Substitutions in a minibinder against a MafI family immunity protein

The target is a bacterial MafI family immunity protein.

Target sequence: MDHKTFRKLALGILEDLKPTYPEDRLIDAEIMITHGESKIALENICSNIHEFDISISRKLFDSIKELGSILNLNPSDWQDIEHLVKKD

Starting binder sequence: PREELRPALERMADDAGRQVELARVKVERLPPGSSEREREELVVERLEKIVRAAESILAAMAEEAA

Here is the predicted structure of the unmutated complex.
């Protein structure tokens, strides 16, 4: 995956989180992603989704899983939030 | 510019540190050996890793500036 495609996926995750995720934490996550610290940003995103019980779409969860796999996150980071995926 | 990165990491580390303390209190309130306690112990571990990772990046940034 090239850097432009990777960054687009990461920023797309932030866009999908905008309605429900704390705005100040979204701003900080974007700063981390745009400055080459995407792994810690995604780890923190998963942690916050879990802590705040943020409801997420299947599309958003799949994007987090895809990016987490590319970044070599512990699978538990996204597995622990799978129960927050909205039911169709 | 990387000058925005340091404050963002500092805020994240501070917040994750507060979450660690809250998560540890939850662990203590849960029955020993319960699956709920085991899950919360993993939350503590994940948060501690985030704090350490943020502090490592901050330390590297401080060394570069020196």
């Amino acid at each position: 995956m090239d850097h432009k495609t990777f960054r687009k996926l990461a920023l797309g995750i932030l866009e999908d989180l905008k309605p429900t995720y704390p705005e100040d934490r979204l701003i900080d996550a974007e700063i981390m992603i745009t400055h080459g610290e995407s792994k810690i940003a995604l780890e923190n995103i998963c942690s916050n989704i879990h802590e705040f019980d943020i409801s997420i779409s299947r599309k958003l969860f799949d994007s987090i899983k895809e990016l987490g796999s590319i970044l070599n996150l512990n699978p538990s980071d996204w597995q622990d939030i799978e129960h927050l995926v909205k039911k169709d | 510019p990387r000058e925005e990165l340091r404050p963002a990491l500092e805020r994240m580390a501070d917040d994750a540190g507060r979450q660690v303390e809250l998560a540890r209190v939850k662990v203590e309130r849960l029955p020993p050996g319960s699956s709920e306690r085991e899950r919360e112990e993993l939350v503590v571990e994940r948060l501690e890793k985030i704090v350490r990772a943020a502090e490592s990046i901050l330390a590297a940034m401080a060394e570069e500036a020196a």

All structures and outcomes here are computed predictions, untested by experiment.

The first variant carries R2E and L9E, in the binder's first helix. Arg2 forms a salt bridge with target Glu37, and Leu9 rests against target Met32 and Ile40. Computed binding goes down sharply. The binder sits differently, with Glu2 making no lasting contact and Glu9 lying against target Ile31. Reversing a charge beside a carboxylate and putting a charge on a nonpolar patch could both contribute.

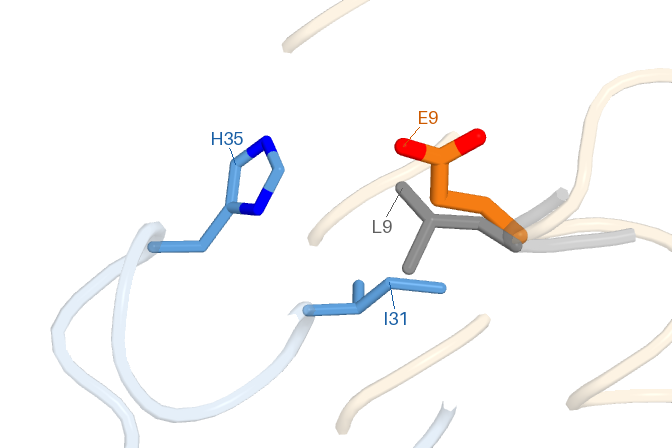
L9E near target Ile31 and His35, with the old binder laid onto the new pose (old side chain gray, new one orange, target residues blue). Throughout, dashed lines are the polar contacts of just the one model drawn; the text follows the consensus of the predictions, so the two can differ.

Again from the starting design, Q19E and R46A replace a glutamine that grazes target Arg25, Ser47, Asn48 and Glu51, and an arginine paired with target Asp80. This variant is predicted to bind far worse. It cannot be placed reliably on the target. Alanine offers neither the charge nor the reach of arginine, and the added glutamate may be repelled by target Glu51.

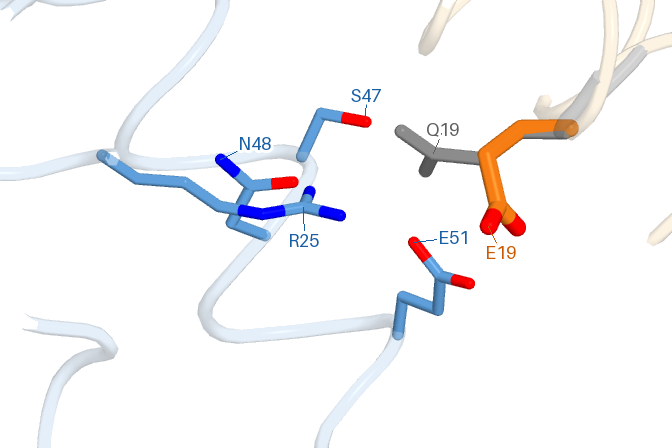
Q19E laid onto the earlier pose, with target Arg25, Ser47, Asn48 and Glu51.

A53V and I57Y alter the second helix, where Ala53 touches target Ile40 and Ile57 touches target Glu37 and Ile40. The pair is predicted to be very harmful. Val53 keeps its contact and Tyr57 hydrogen bonds to target Glu37, but binder Leu9 comes away from target Met32 and Ile40. The added bulk may prop the first helix off this patch.

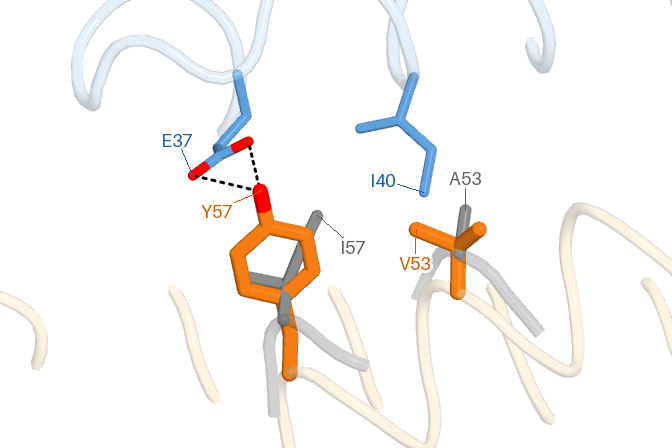
I57Y and A53V beside target Glu37 and Ile40.

The next variant combines M12L with Q19A. Binder Met12 lies against target Met32, Ile40 and Asn44, while Gln19 makes only glancing contact. Computed binding falls far below that of the starting design. No dependable arrangement of the complex emerges. Branched leucine may fit less easily than flexible methionine, but its effect cannot be separated from the loss of the glutamine.

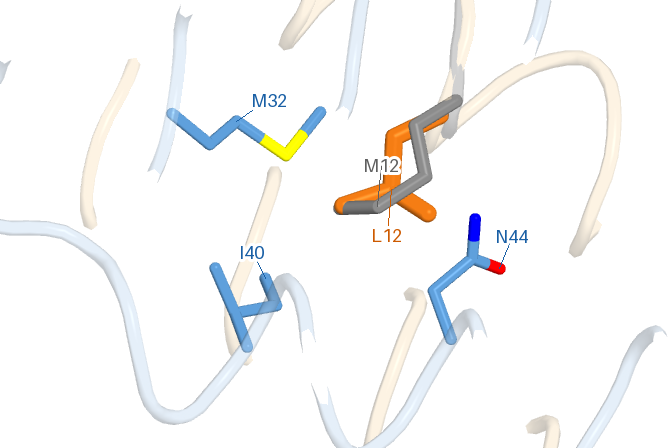
M12L laid onto the earlier pose, with target Met32, Ile40 and Asn44.

Q19H and R46L change the same lightly engaged glutamine and the arginine that pairs with target Asp80. Together they are predicted to be harmless, with binding about unchanged, and the starting design is retained. His19 meets target Glu51, and Leu46 lies against target Glu43, Ser47 and Asp77. Binder Arg39 also reaches target Asp80 and His83, so new packing may compensate for the missing salt bridge.

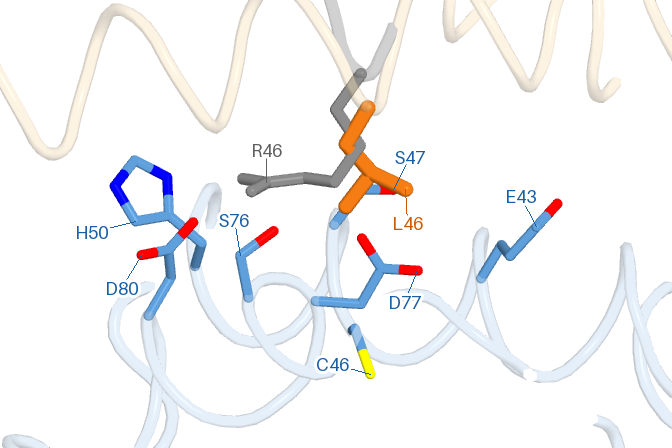
R46L among target residues including Glu43, Ser47, Asp77 and Asp80.

I50A and I57Y replace two isoleucines of the second helix, the former touching target Glu43 and the latter target Glu37 and Ile40. The variant is predicted to bind much worse. Its position on the target is uncertain. Tyr57 has now appeared in two poor variants, which casts suspicion on it, although shortening Ile50 may also remove useful packing.

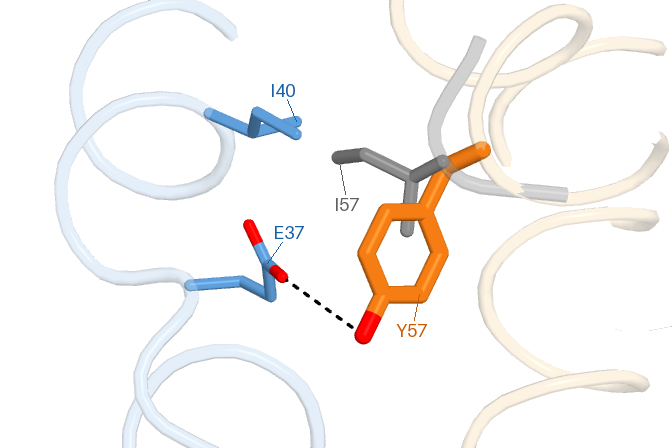
I57Y with target Glu37 and Ile40.

In D15E with I50L, the substitutions fall on binder Asp15, which forms a salt bridge with target Arg25, and Ile50, which contacts target Glu43. Computed binding goes down steeply. There is no reliable pose to explain why. Since both substitutions preserve chemical character, side-chain length or branching probably matters at one site or both.

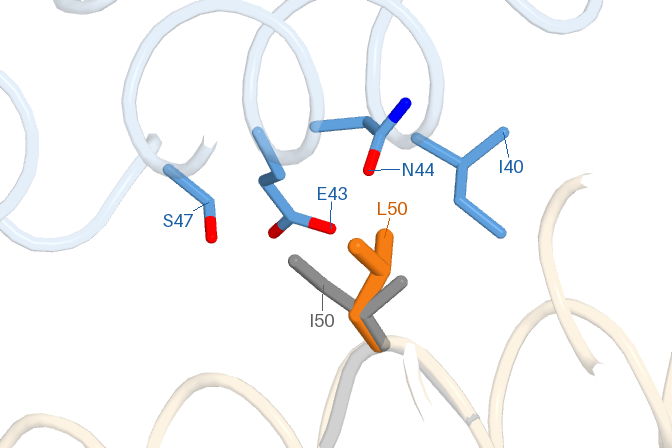
I50L laid onto the earlier pose, with target Ile40, Glu43, Asn44 and Ser47.

A8N and R46S exchange an alanine that sits against target Asp28 and Ile31, and the arginine bridged to target Asp80. The combination is predicted to be very harmful. The binder finds no well-defined place on the target. Asparagine may be too polar beside target Ile31, and serine is probably too short to supply the packing that leucine offers at position 46.

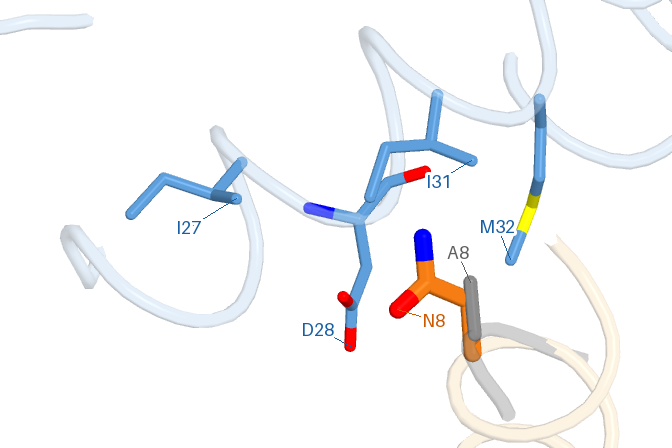
A8N laid onto the earlier pose, with target Ile27, Asp28, Ile31 and Met32.

Near the binder's amino terminus, R2S and L5Y replace the arginine paired with target Glu37 and a leucine touching target Met32, His35 and Glu37. Computed binding goes down by a wide margin. The binder shifts, leaving Ser2 without a steady partner and Tyr5 against only target His35. Binder Ala8 leaves target Asp28 and Ile31, and Leu9 leaves target Met32, which suggests a poorly seated first helix.

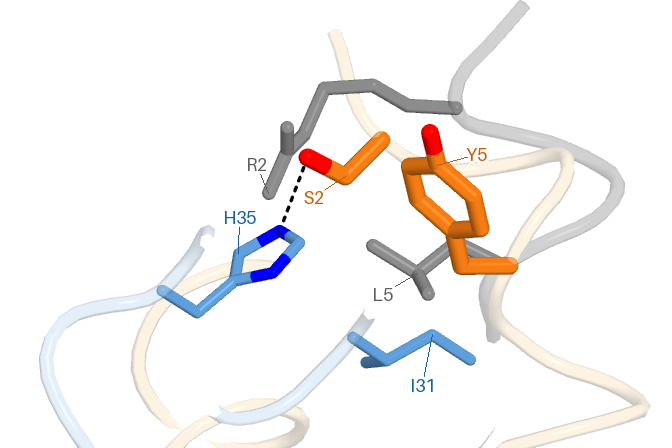
L5Y and R2S with target Ile31 and His35, the old binder laid onto the new pose.

A8V and M12V act on successive turns of the first helix. Ala8 touches target Asp28 and Ile31, and Met12 touches target Met32, Ile40 and Asn44. This variant is predicted to bind better and becomes the best design so far. Val8 keeps the alanine's contacts and adds target Met32, while Val12 retains target Met32 and Asn44. Binder Lys49 gains a salt bridge with target Asp77. Two compact nonpolar groups may fit around the target methionine more closely, though neither can be credited alone.

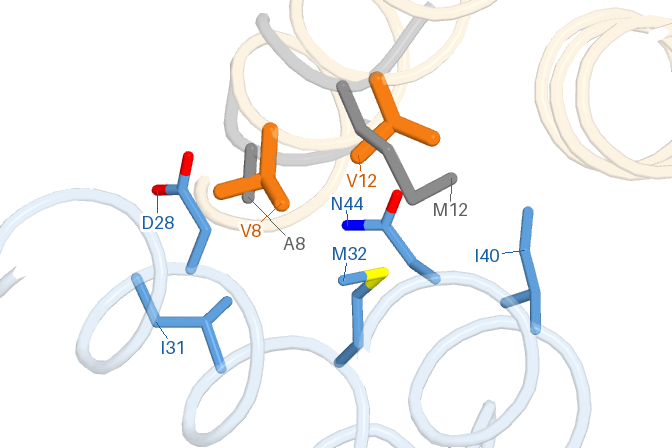
A8V and M12V with target Asp28, Ile31, Met32, Ile40 and Asn44.

With both valines carried forward, E4D and I50T change residues that lie against target His35 and Glu43, respectively. Computed binding goes up, making this the best design so far. Thr50 hydrogen bonds to target Glu43, whereas Asp4 only brushes the target. Binder Arg39 gains a hydrogen bond to target His83, and Arg2 loses its salt bridge. A plausible source of the gain is threonine, which keeps isoleucine's branching while offering the carboxylate a hydroxyl.

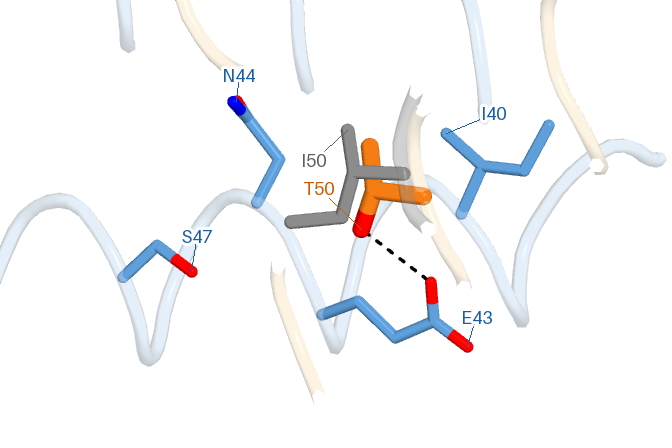
I50T with target Ile40, Glu43, Asn44 and Ser47.

R46M and T50V are made on this new background. Arg46 now lies along target Glu43, Cys46 and Asp77, hydrogen bonds to target Ser47 and the Asp77 backbone, and pairs with target Asp80. Thr50 bonds to target Glu43. The variant is predicted to bind far worse. No trustworthy pose remains, probably because the two nonpolar side chains cannot sustain this polar network.

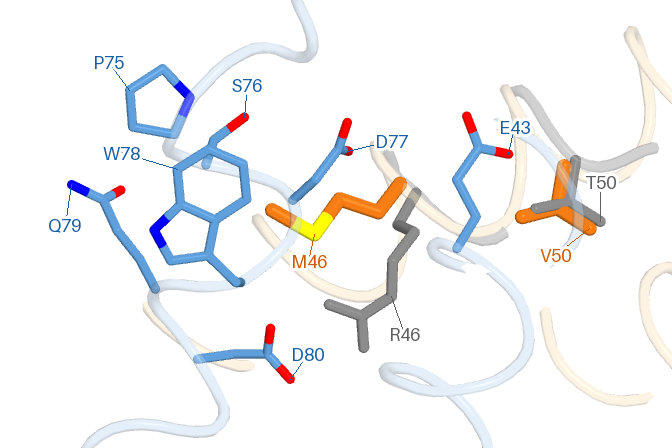
R46M and T50V laid onto the earlier pose, with target Glu43 and Pro75 through Asp80.

Another variant pairs V43S with T50V. Binder Val43 rests on target His50 and Asp80, two helical turns from the bond between Thr50 and target Glu43. The substitutions are predicted to be strongly harmful. Ser43 has no stable contact, Val50 touches target Glu43 without hydrogen bonding, and binder Arg39 lets go of target Asp80 and His83. Valine nearly matches threonine in shape, so any cost at that site likely reflects the missing hydroxyl.

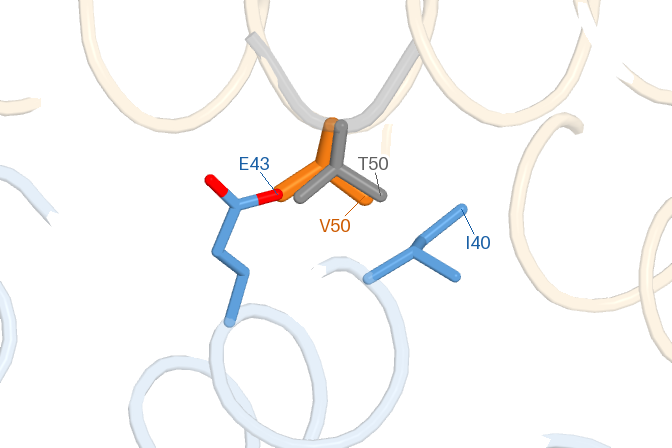
T50V beside target Ile40 and Glu43.

L47Y and A53R enlarge two residues of the second helix, Leu47 at the fringe of target Ser47 and Ala53 against target Ile40. Computed binding goes down greatly. Tyr47 presses on target Ser47, and Arg53 forms a salt bridge with target Glu43 while approaching the positive target Lys39. Binder Arg39, however, loses target Asp80 and His83, a loss that may outweigh the added contacts.

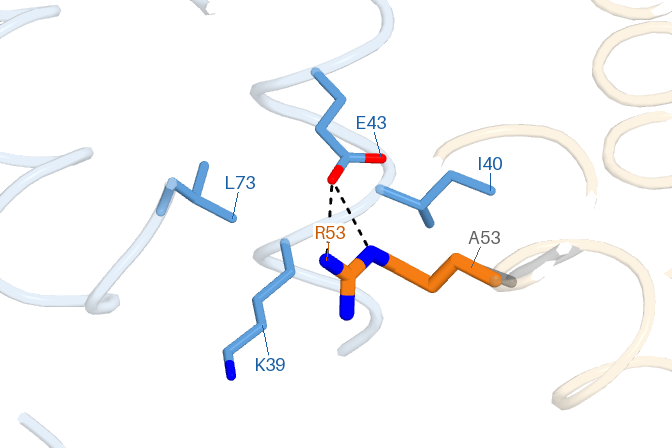
A53R with target Lys39, Ile40, Glu43 and Leu73.

A53R is next combined with P1S. Binder Pro1 makes a backbone hydrogen bond to target His35, and Ala53 again starts against target Ile40. The pair is predicted to be helpful and joins the best design so far. Ser1 keeps the backbone bond. Arg53 lies along target Lys39 and Ile40 and pairs with target Glu43, while binder Leu9, Val12 and Thr50 close onto target Ile40. This time binder Arg39 keeps its contacts, suggesting that Tyr47 causes the preceding loss, although Ser1 may also contribute here.

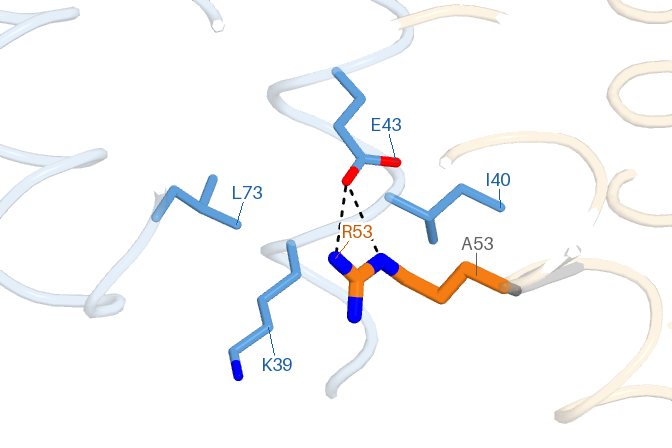
A53R, in the variant carrying P1S, with target Lys39, Ile40, Glu43 and Leu73.

On the updated design, D15N accompanies L47Y. Asp15 pairs with target Arg25 but sits near the negative target Glu51, and Leu47 skims target Ser47. The variant is predicted to bind worse. Asn15 hardly engages either charged neighbour, so removing the repulsion also sacrifices the salt bridge. Tyr47 meets target Ser47 and binder Arg39 again loses its partners, strengthening the inference that the ring disturbs this end of the helix.

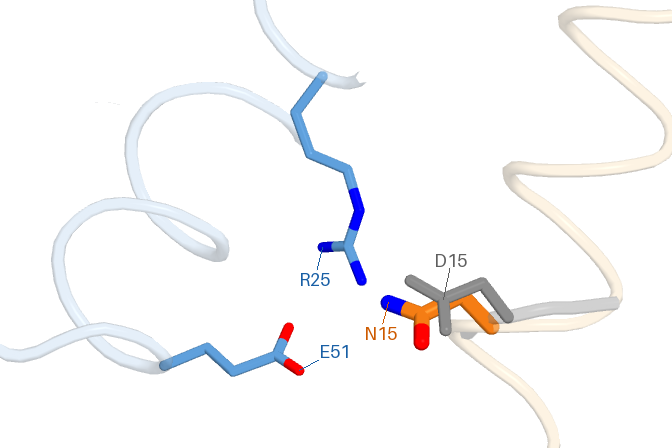
D15N with target Arg25 and Glu51.

R46M and T50V return, now with Ser1 and Arg53 present. Arg46 bonds to target Cys46, Ser47, Asp77 and Asp80, while Thr50 touches target Ile40 and bonds to target Glu43. Once more, computed binding goes down sharply. The binder shifts, Met46 has no persistent contact, and Val50 only grazes target Asn44. The added arginine apparently cannot stand in for these polar interactions.

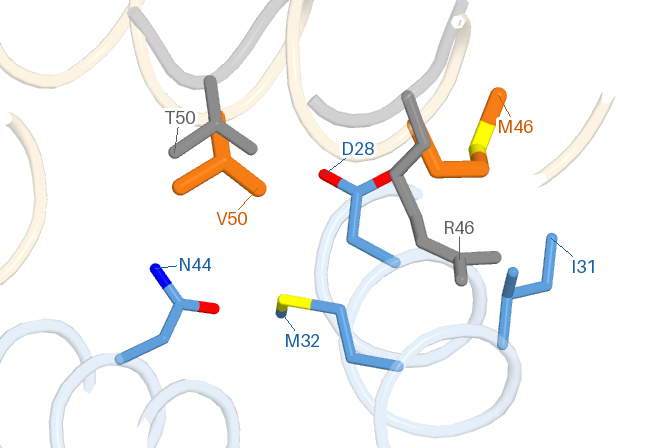
R46M and T50V with target Asp28, Ile31, Met32 and Asn44, the old binder laid onto the new pose.

R39K and V43S lie early in the second helix. Arg39 rests against target Asp80 and His83 and hydrogen bonds to the latter, and Val43 touches target His50 and Asp80. This variant is predicted to bind much worse. Lys39 scarcely reaches target Asp80, Ser43 holds no steady contact, and binder Glu40 and Leu42 lose target His50 and Asp80, respectively. Positive charge alone does not preserve this region, which may depend on the flat guanidinium group, the valine's packing, or both.

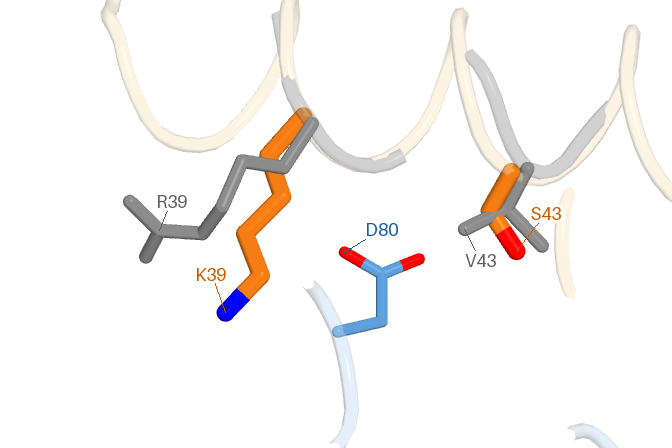
R39K and V43S with target Asp80, the old binder laid onto the new pose.

The best design overall carries P1S, E4D, A8V, M12V, I50T and A53R. It is predicted to bind far better than the starting design, and its interface is modelled with confidence.

Final binder sequence: SREDLRPVLERVADDAGRQVELARVKVERLPPGSSEREREELVVERLEKTVRRAESILAAMAEEAA

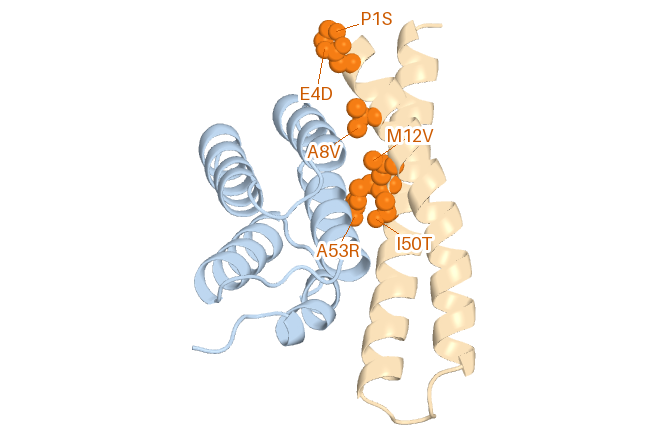
The final complex, with the target pale blue, the binder pale orange and side chains that differ from the start as orange spheres.

Against this target, the predictions favor a first helix that covers the nonpolar patch of target Ile31, Met32 and Ile40 with aliphatic side chains: leucines at binder positions 5 and 9 and valines at 8 and 12. Salt bridges border this patch, from binder Arg11 to target Asp28 and from binder Asp15 to target Arg25.

On the second helix, they favor hydrogen bond donors and positive charges facing the target's acidic residues. Binder Thr50 and Arg53 engage target Glu43, binder Arg46 and Lys49 pair with target Asp80 and Asp77, and binder Arg39 holds target Asp80 and His83. Binder Leu42, Val43 and Ile57 supply the surrounding packing.

The predictions argue against charged or polar groups at binder positions 8 and 9, tyrosine at 5, 47 or 57, serine at 43, and valine in place of Thr50. At position 46, variants with alanine, serine or methionine fare badly, while one with leucine is tolerated. Because every substitution is made alongside another, these preferences are inferences, firmest where the same pattern recurs with different partners.